The target is a putative Se/S carrier protein-like domain-containing protein from Clostridium.

Target sequence: MISVQYYIVTFINTHEAIKAESEAKKVDMKFNVIPTPTQISKSCGISLKVDEENMPKIYELIEADKIVYKNIYYKNENNEIEVIK

Starting antibody Fv, numbered sequentially along each chain: VH: DVQLQESGPSLVKPSQTLSLTCSVTGDSDIIGLWSWIRKFPGNRLEYMGYVLIFGSASYNPSLKSRISITRDTSKNQYYLDLNSVTTEDTATYYCANYLPRYWGQGTLVTVSA VL: DIVLTQSPATLSVTPGNSVSLSCRASQSVTFLLHWYQQKSHESPRLLIKATSFLASGIPSRFSGSGSGTDFTLSINSVETEDFGMYFCQQSRSTPLTFGGGTKLEIK

Folding the sequences together gives this model.
Amino acid sequence: MISVQYYIVTFINTHEAIKAESEAKKVDMKFNVIPTPTQISKSCGISLKVDEENMPKIYELIEADKIVYKNIYYKNENNEIEVIK
Amino acid sequence: DVQLQESGPSLVKPSQTLSLTCSVTGDSDIIGLWSWIRKFPGNRLEYMGYVLIFGSASYNPSLKSRISITRDTSKNQYYLDLNSVTTEDTATYYCANYLPRYWGQGTLVTVSA
Amino acid sequence: DIVLTQSPATLSVTPGNSVSLSCRASQSVTFLLHWYQQKSHESPRLLIKATSFLASGIPSRFSGSGSGTDFTLSINSVETEDFGMYFCQQSRSTPLTFGGGTKLEIK
């Protein structure tokens, strides 16, 4: 069953979110820009929605200092949001 | 820092399954992206595959029907099973993270009758 | 599969001189090209990630450049500790692949 499971990458500010979008596009990874879910506080209102299969690219960009994130969350099959990082 | 250590047999007979364990210790600064890489005699490296946090794996197509990479999060271990080995599978096997920055020390596995 | 071709296969250099190692990809890897060093009886060591980003603890005499299909690892003023094998690796597409390596040896 394909559920609405995915990762949410959040940012401290809009600058870092825009940079992250740009870097993700450069490597042609699949992602969506979404409004940050209201359950998540103290983050910029823009986040990246990323499938599990594309998360290796996110970690690679983080390790190469191409993007700077605030937190990584996982939205499970029960619509619950868990902090991963 | 993260430390990785391979364990398993150093000698396997042809047609058997090669089974290795990677034990992960230390501070983890990344989420569960662990891989197996092997180095053949003659210095050729092959990226065999990796396993994701929730158990999905990606395998090199050259090994697809023979390879399984699995994990046990309660033990901080992940595993390589390579079926139906031949002498051409003789190599040093490394466990490592995905983009590998952290490598185990490697374990030589010889496939011989 | 993306094939990475490294050249030369062997490079002899006198310590103190500078060298460049080439890695060519069979198709574009964007900037997702990484460099590793492996000395005898050791595990590989990450030198450069994402074309040009120096890994933690790696001396500044190492640098990387290139894009798309053509990449270069440069070592300015080679030191005796730099001799060994050098591999490139791409992470643009699965399966992830390594180049065949360049052996850097003392002249």

All structures and effects described here are computed predictions, untested by experiment.

## Mutant 1: heavy CDR3

Heavy Arg101→Lys changes a residue with no steady target contact in the parent, the best design so far. Computed binding is essentially unchanged. Lysine keeps the positive charge and likewise finds no partner, and the parent stays.

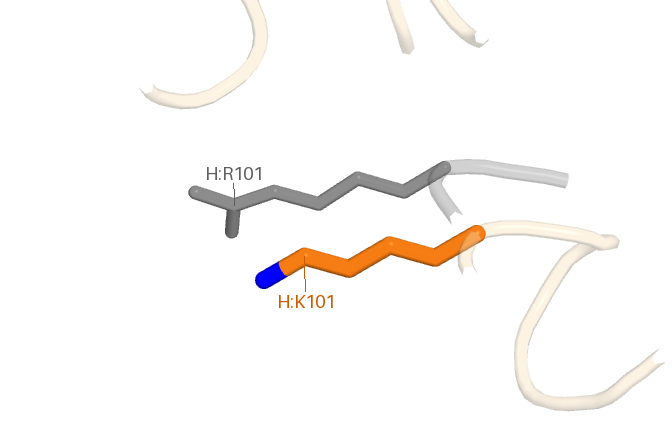
Heavy Arg101→Lys, with old side chain gray and new orange; target residues, blue in other close-ups, are too distant to draw. Only one of the repeated predictions is pictured each time, with dashes for its possible hydrogen bonds; a bond that most other predictions lack is treated as absent in the text.

## Mutant 2: both CDR1 loops

Heavy Leu33→Arg + light Phe31→Gly replaces a leucine resting on target Pro56 and a ring lying against target Val27, Leu61 and Lys66. Computed binding goes down sharply, and the pair is dropped. No reliable pose emerges. Placing a charge against proline and removing the ring could each disrupt hydrophobic packing, but their effects cannot be separated.

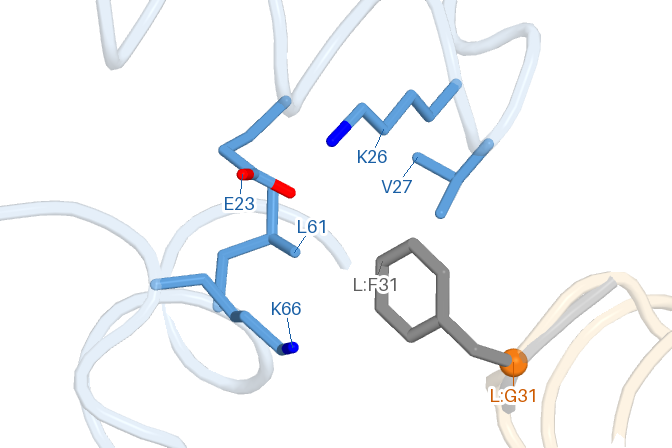
Light Phe31→Gly, laid onto the parent's pose, near target Val27, Leu61 and Lys66.

## Mutant 3: light CDR3

Light Arg92→Tyr alters a residue that forms a salt bridge with target Asp28 and a backbone hydrogen bond to target Lys57. The mutation is predicted to strengthen binding, and this becomes the parent. Tyrosine keeps the backbone bond and both hydrogen-bonds to and packs against Asp28. That combination may suit this target loop better than a flexible charged side chain.

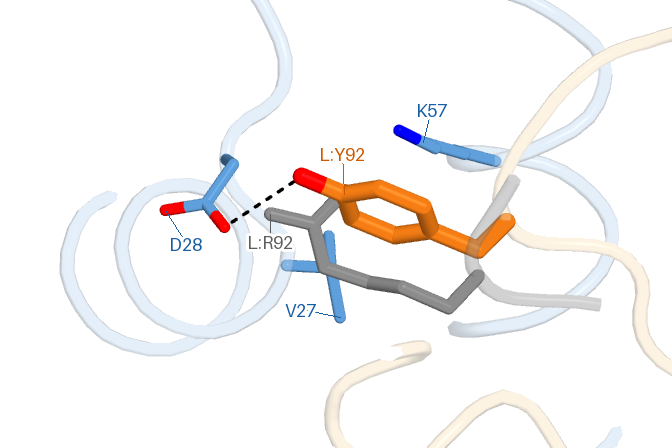
Light Arg92→Tyr beside target Val27, Asp28 and Lys57.

## Mutant 4: light CDR3

Light Tyr92→His exchanges the ring that now meets target Asp28. Computed binding holds level, so tyrosine stays. Histidine reproduces its contacts with target Asp28 and Lys57, suggesting that either polar ring can serve here.

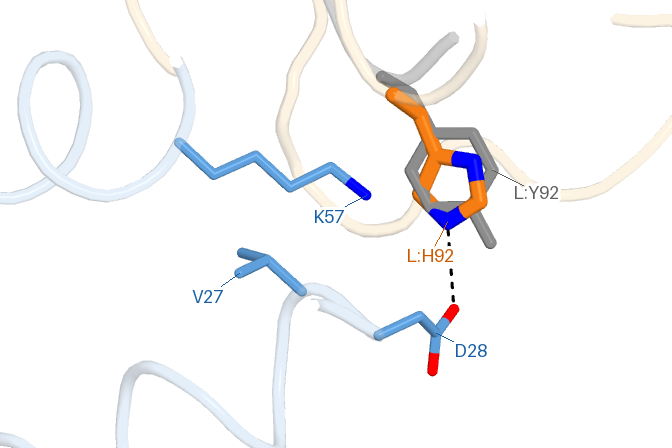
Light Tyr92→His beside target Val27, Asp28 and Lys57.

## Mutant 5: heavy CDR3

Heavy Arg101→Lys returns, in a parent whose arginine forms a salt bridge with target Glu63. Computed binding goes up, and lysine is carried forward. It only grazes Glu63, so the contacts do not explain the gain. Evidently the same mutation can fare differently in different parents.

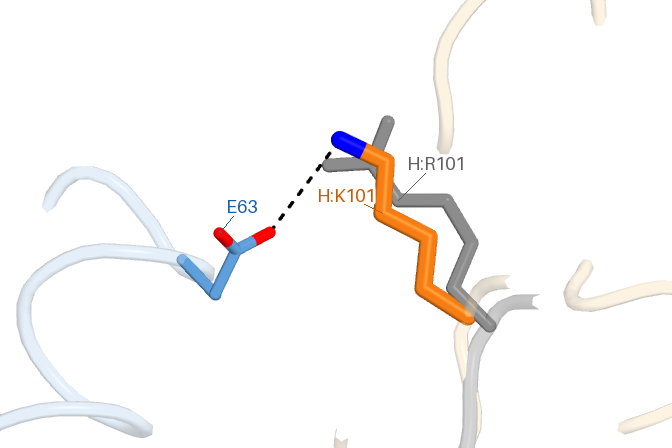
Heavy Arg101→Lys near target Glu63.

## Mutant 6: heavy CDR2 and CDR3

Heavy Tyr50→Asn + heavy Tyr98→Lys replaces rings that lean on target Pro56 and Glu60, respectively. The pair is predicted to diminish binding and is discarded. Asn50 has no lasting contact, and Lys98 merely brushes target Glu63. A new salt bridge from heavy Asp29 to target Lys85 apparently cannot repay the lost packing along the helix, though neither mutation is tested alone.

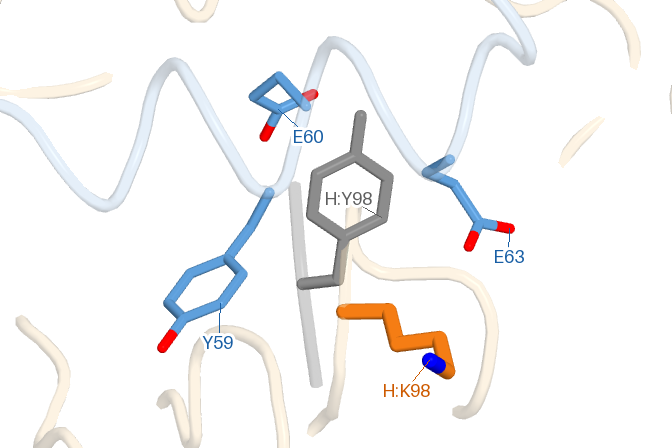
Heavy Tyr98→Lys near target Tyr59, Glu60 and Glu63.

## Mutant 7: heavy CDR2

In heavy Phe54→Leu + heavy Ser56→Pro, the outgoing phenylalanine sits against target Tyr7, Tyr74 and Ile84, while the serine hydrogen-bonds to target Glu52. Computed binding goes down, and the parent stands. Leu54 touches target Tyr74 and Glu82, and heavy Pro56 touches Glu52 without bonding to it. Reduced packing, the missing hydroxyl or proline's rigid backbone could each be responsible.

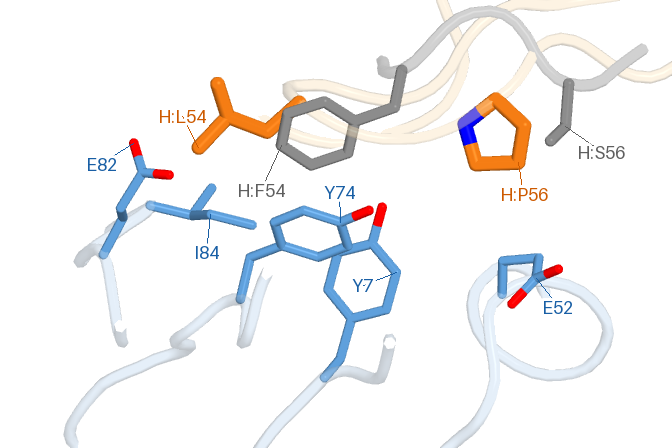
Heavy Phe54→Leu + heavy Ser56→Pro near target Tyr7, Glu52, Tyr74, Glu82 and Ile84.

## Mutant 8: both CDR2 loops

Heavy Phe54→Arg + light Phe53→Val changes the same heavy-chain ring, along with one covering target Ala64 and Asp65. Together they are predicted to boost binding, and both enter the parent.

Arg54 lies along target Glu52 and Tyr74, makes a backbone hydrogen bond to Glu52 and forms a salt bridge with target Glu82. Val53 still touches Ala64. Heavy Tyr98 gains contact with target Pro56, while heavy Ser56 loses its bond to Glu52. Arginine's long stem and charged tip plausibly suit this aromatic and acidic patch, but valine may share the credit.

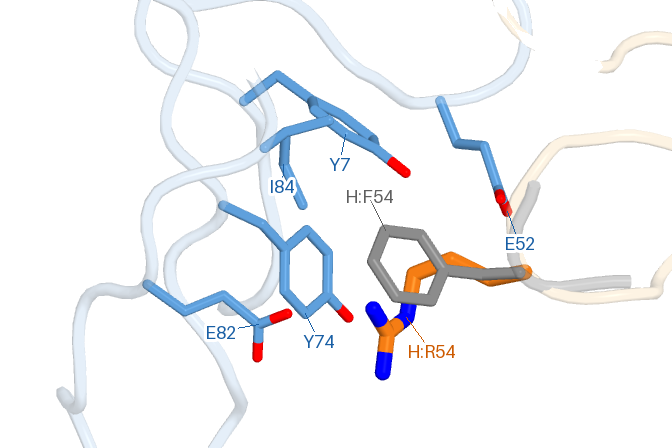
Heavy Phe54→Arg among target Tyr7, Glu52, Tyr74, Glu82 and Ile84.

## Mutant 9: heavy CDR1 and CDR2

Heavy Ile31→Arg + heavy Ile53→Pro replaces isoleucines that both touch target Tyr59, with Ile31 also reaching target Lys85. Predicted binding hardly moves, and neither is kept. Arg31 only skims Tyr59, and Pro53 skims target Tyr7 and Glu52, so the original packing seems dispensable.

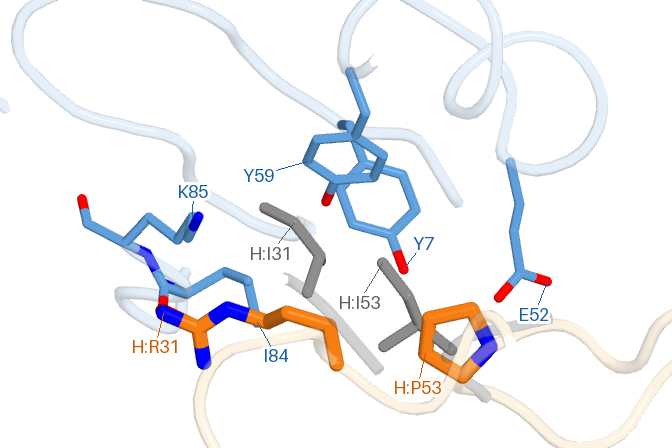
Heavy Ile31→Arg + heavy Ile53→Pro near target Tyr7, Glu52, Tyr59 and Lys85.

## Mutant 10: heavy CDR1

Heavy Gly32→Glu adds a side chain where there is no steady target contact. Computed binding stays much the same, and glycine remains. The glutamate does not engage the target either, which probably explains why its charge matters little.

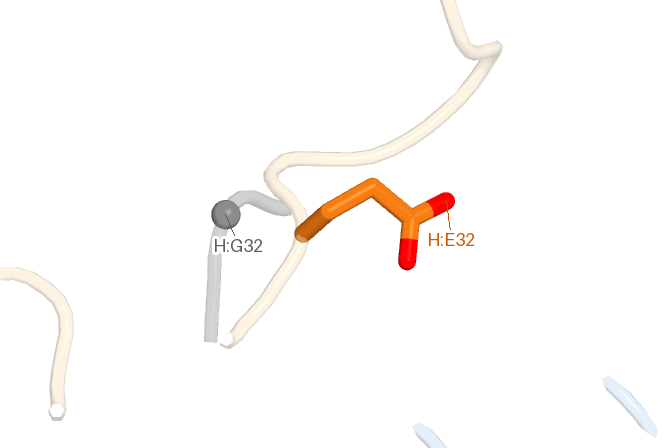
Heavy Gly32→Glu, with no target residue close enough to draw.

## Mutant 11: heavy CDR3

Heavy Leu99→Thr shortens a side chain that rests on target Glu60. No clear change in binding is predicted, so leucine stays. Threonine keeps that contact and hydrogen-bonds to target Glu63, but light Lys49 loses its salt bridge to Glu63. The gain and loss may cancel.

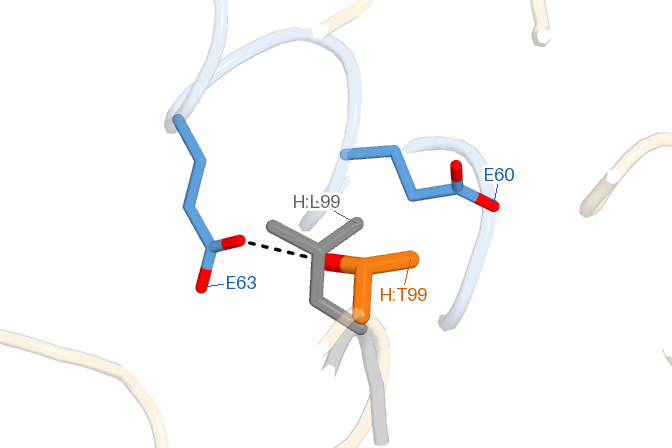
Heavy Leu99→Thr beside target Glu60 and Glu63.

## Mutant 12: heavy CDR1

Heavy Ile31→Arg, now alone, replaces the residue lying against target Tyr59 and Lys85. Computed binding is steady, and the parent is retained. Arginine makes only glancing contact with target Ile84, further suggesting that this position contributes little.

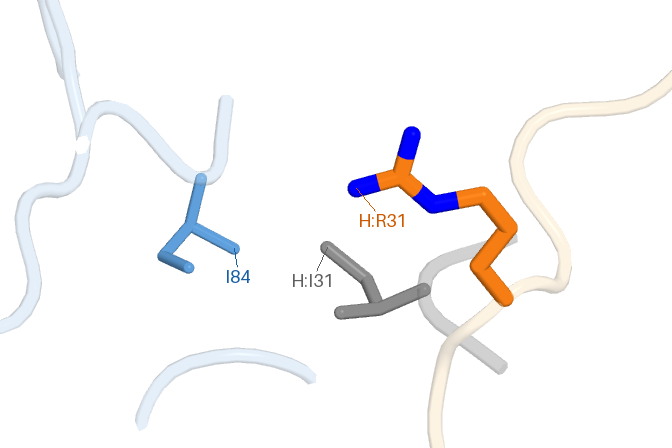
Heavy Ile31→Arg near target Ile84, with the parent laid onto the new pose.

## Mutant 13: heavy CDR1

Heavy Leu33→Ile moves the branch point of a side chain touching target Pro56 and Tyr59. This leaves predicted binding about where it was, and leucine is kept. Isoleucine preserves both contacts, probably because its size and hydrophobicity are similar.

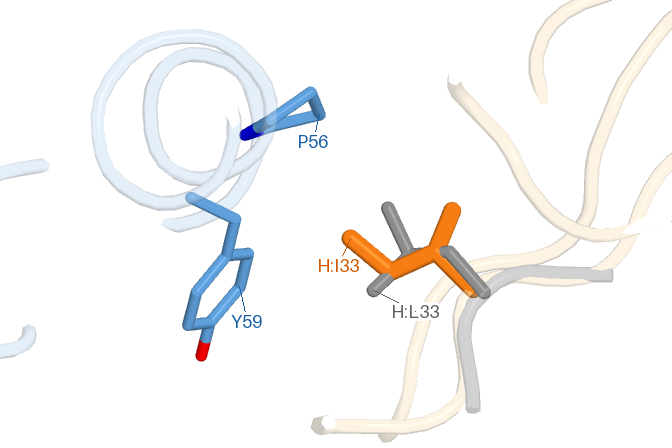
Heavy Leu33→Ile against target Pro56 and Tyr59.

## Mutant 14: heavy CDR3

Heavy Leu99→Arg puts a positive charge where leucine meets target Glu60. Computed binding goes neither up nor down appreciably, and the parent stays. Arginine still touches Glu60 and forms a salt bridge with target Glu63. However, light Lys49 loses its own bridge there, heavy Tyr98 loses its hydrogen bond to Glu60, and heavy Tyr50 leaves target Pro56. The new bridge seems to replace interactions rather than add to them.

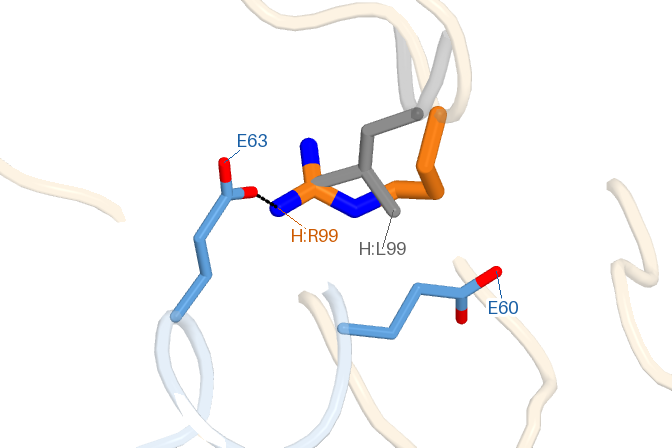
Heavy Leu99→Arg beside target Glu60 and Glu63.

## Mutant 15: heavy CDR1 and CDR3

Heavy Ile31→Arg + heavy Leu99→Thr combines changes at residues touching target Tyr59 and Lys85, and target Glu60, respectively. Predicted binding is again comparable, and the pair is not adopted. Arg31 now forms a salt bridge with target Glu82, and Thr99 hydrogen-bonds to target Glu63. These bonds, with extra packing by heavy Ile53 and Arg54, may only offset the contacts surrendered.

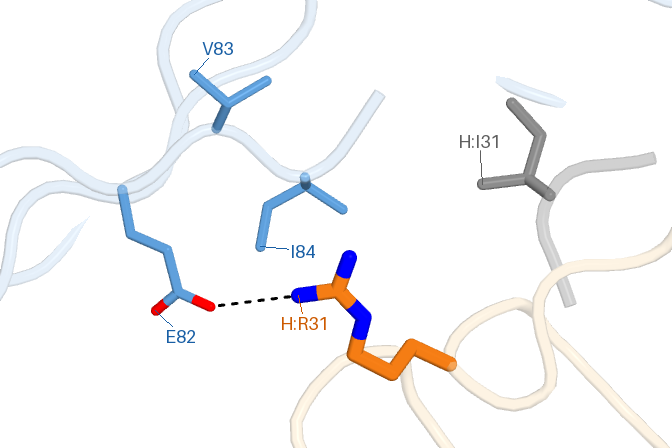
Heavy Ile31→Arg near target Glu82, Val83 and Ile84, with the parent laid onto the new pose.

## Mutant 16: heavy CDR1

Heavy Leu33→Val trims the side chain spanning target Pro56 and Tyr59. Computed binding shows no real shift, and leucine remains. Valine reaches only Tyr59, and heavy Tyr98 loses its hold on target Glu60. The contacts do not explain why these losses are tolerated.

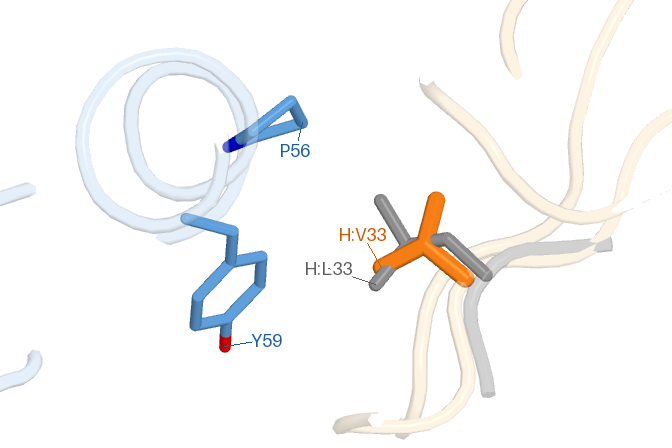
Heavy Leu33→Val near target Pro56 and Tyr59.

## Mutant 17: heavy CDR2

Heavy Leu52→Asn makes a polar residue of one that nestles against target Glu52 and Pro56. The predicted effect on binding is negligible, so the parent stands. Asparagine hydrogen-bonds to Glu52, perhaps compensating for the leucine's lost packing and for heavy Arg54 letting go of that glutamate.

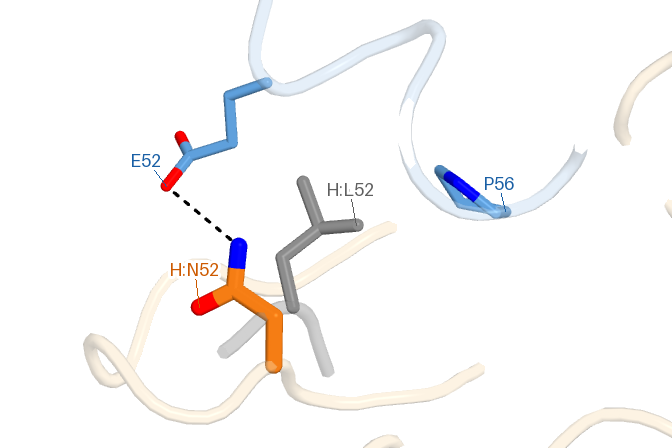
Heavy Leu52→Asn beside target Glu52 and Pro56.

## What the target wants

The best design is mutant 8, carrying heavy Phe54→Arg + heavy Arg101→Lys + light Phe53→Val + light Arg92→Tyr. Its predicted binding is far stronger than the start's, and its interface is modelled with confidence.

Final sequence: VH: DVQLQESGPSLVKPSQTLSLTCSVTGDSDIIGLWSWIRKFPGNRLEYMGYVLIRGSASYNPSLKSRISITRDTSKNQYYLDLNSVTTEDTATYYCANYLPKYWGQGTLVTVSA VL: DIVLTQSPATLSVTPGNSVSLSCRASQSVTFLLHWYQQKSHESPRLLIKATSVLASGIPSRFSGSGSGTDFTLSINSVETEDFGMYFCQQSYSTPLTFGGGTKLEIK

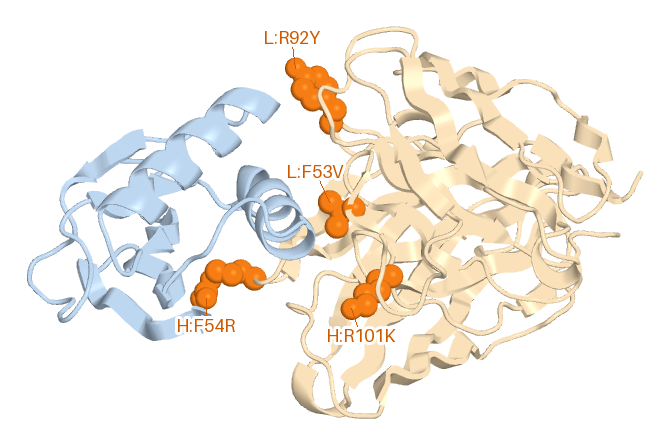
The final complex, with target pale blue, binder pale orange and side chains that differ from the start as orange spheres.

The predictions favor nonpolar and aromatic cover on the target's helices: heavy Leu33, Tyr50 and Tyr98 around target Pro56, and light Phe31 and Leu32 around target Val27. Isoleucine or valine also serves at heavy 33. Target Glu60 takes hydrogen bonds from heavy Tyr98 and light His34 and Ser91, although the light-chain pair is never varied. Target Glu63 pairs with light Lys49 and, in the final model, heavy Lys101.

At the edges, the predictions favor a polar ring at light 92 facing target Asp28. They also favor arginine at heavy 54 reaching target Glu82, tested only alongside valine at light 53.

Avoid stripping packing from heavy 33 and light 31 together, or from heavy 50 and 98 together, and avoid combining leucine at heavy 54 with proline at heavy 56. Heavy 31, 32, 52 and 99 tolerate the changes tried, but new polar bonds from these positions bring no predicted gain, probably because they come at the expense of existing contacts.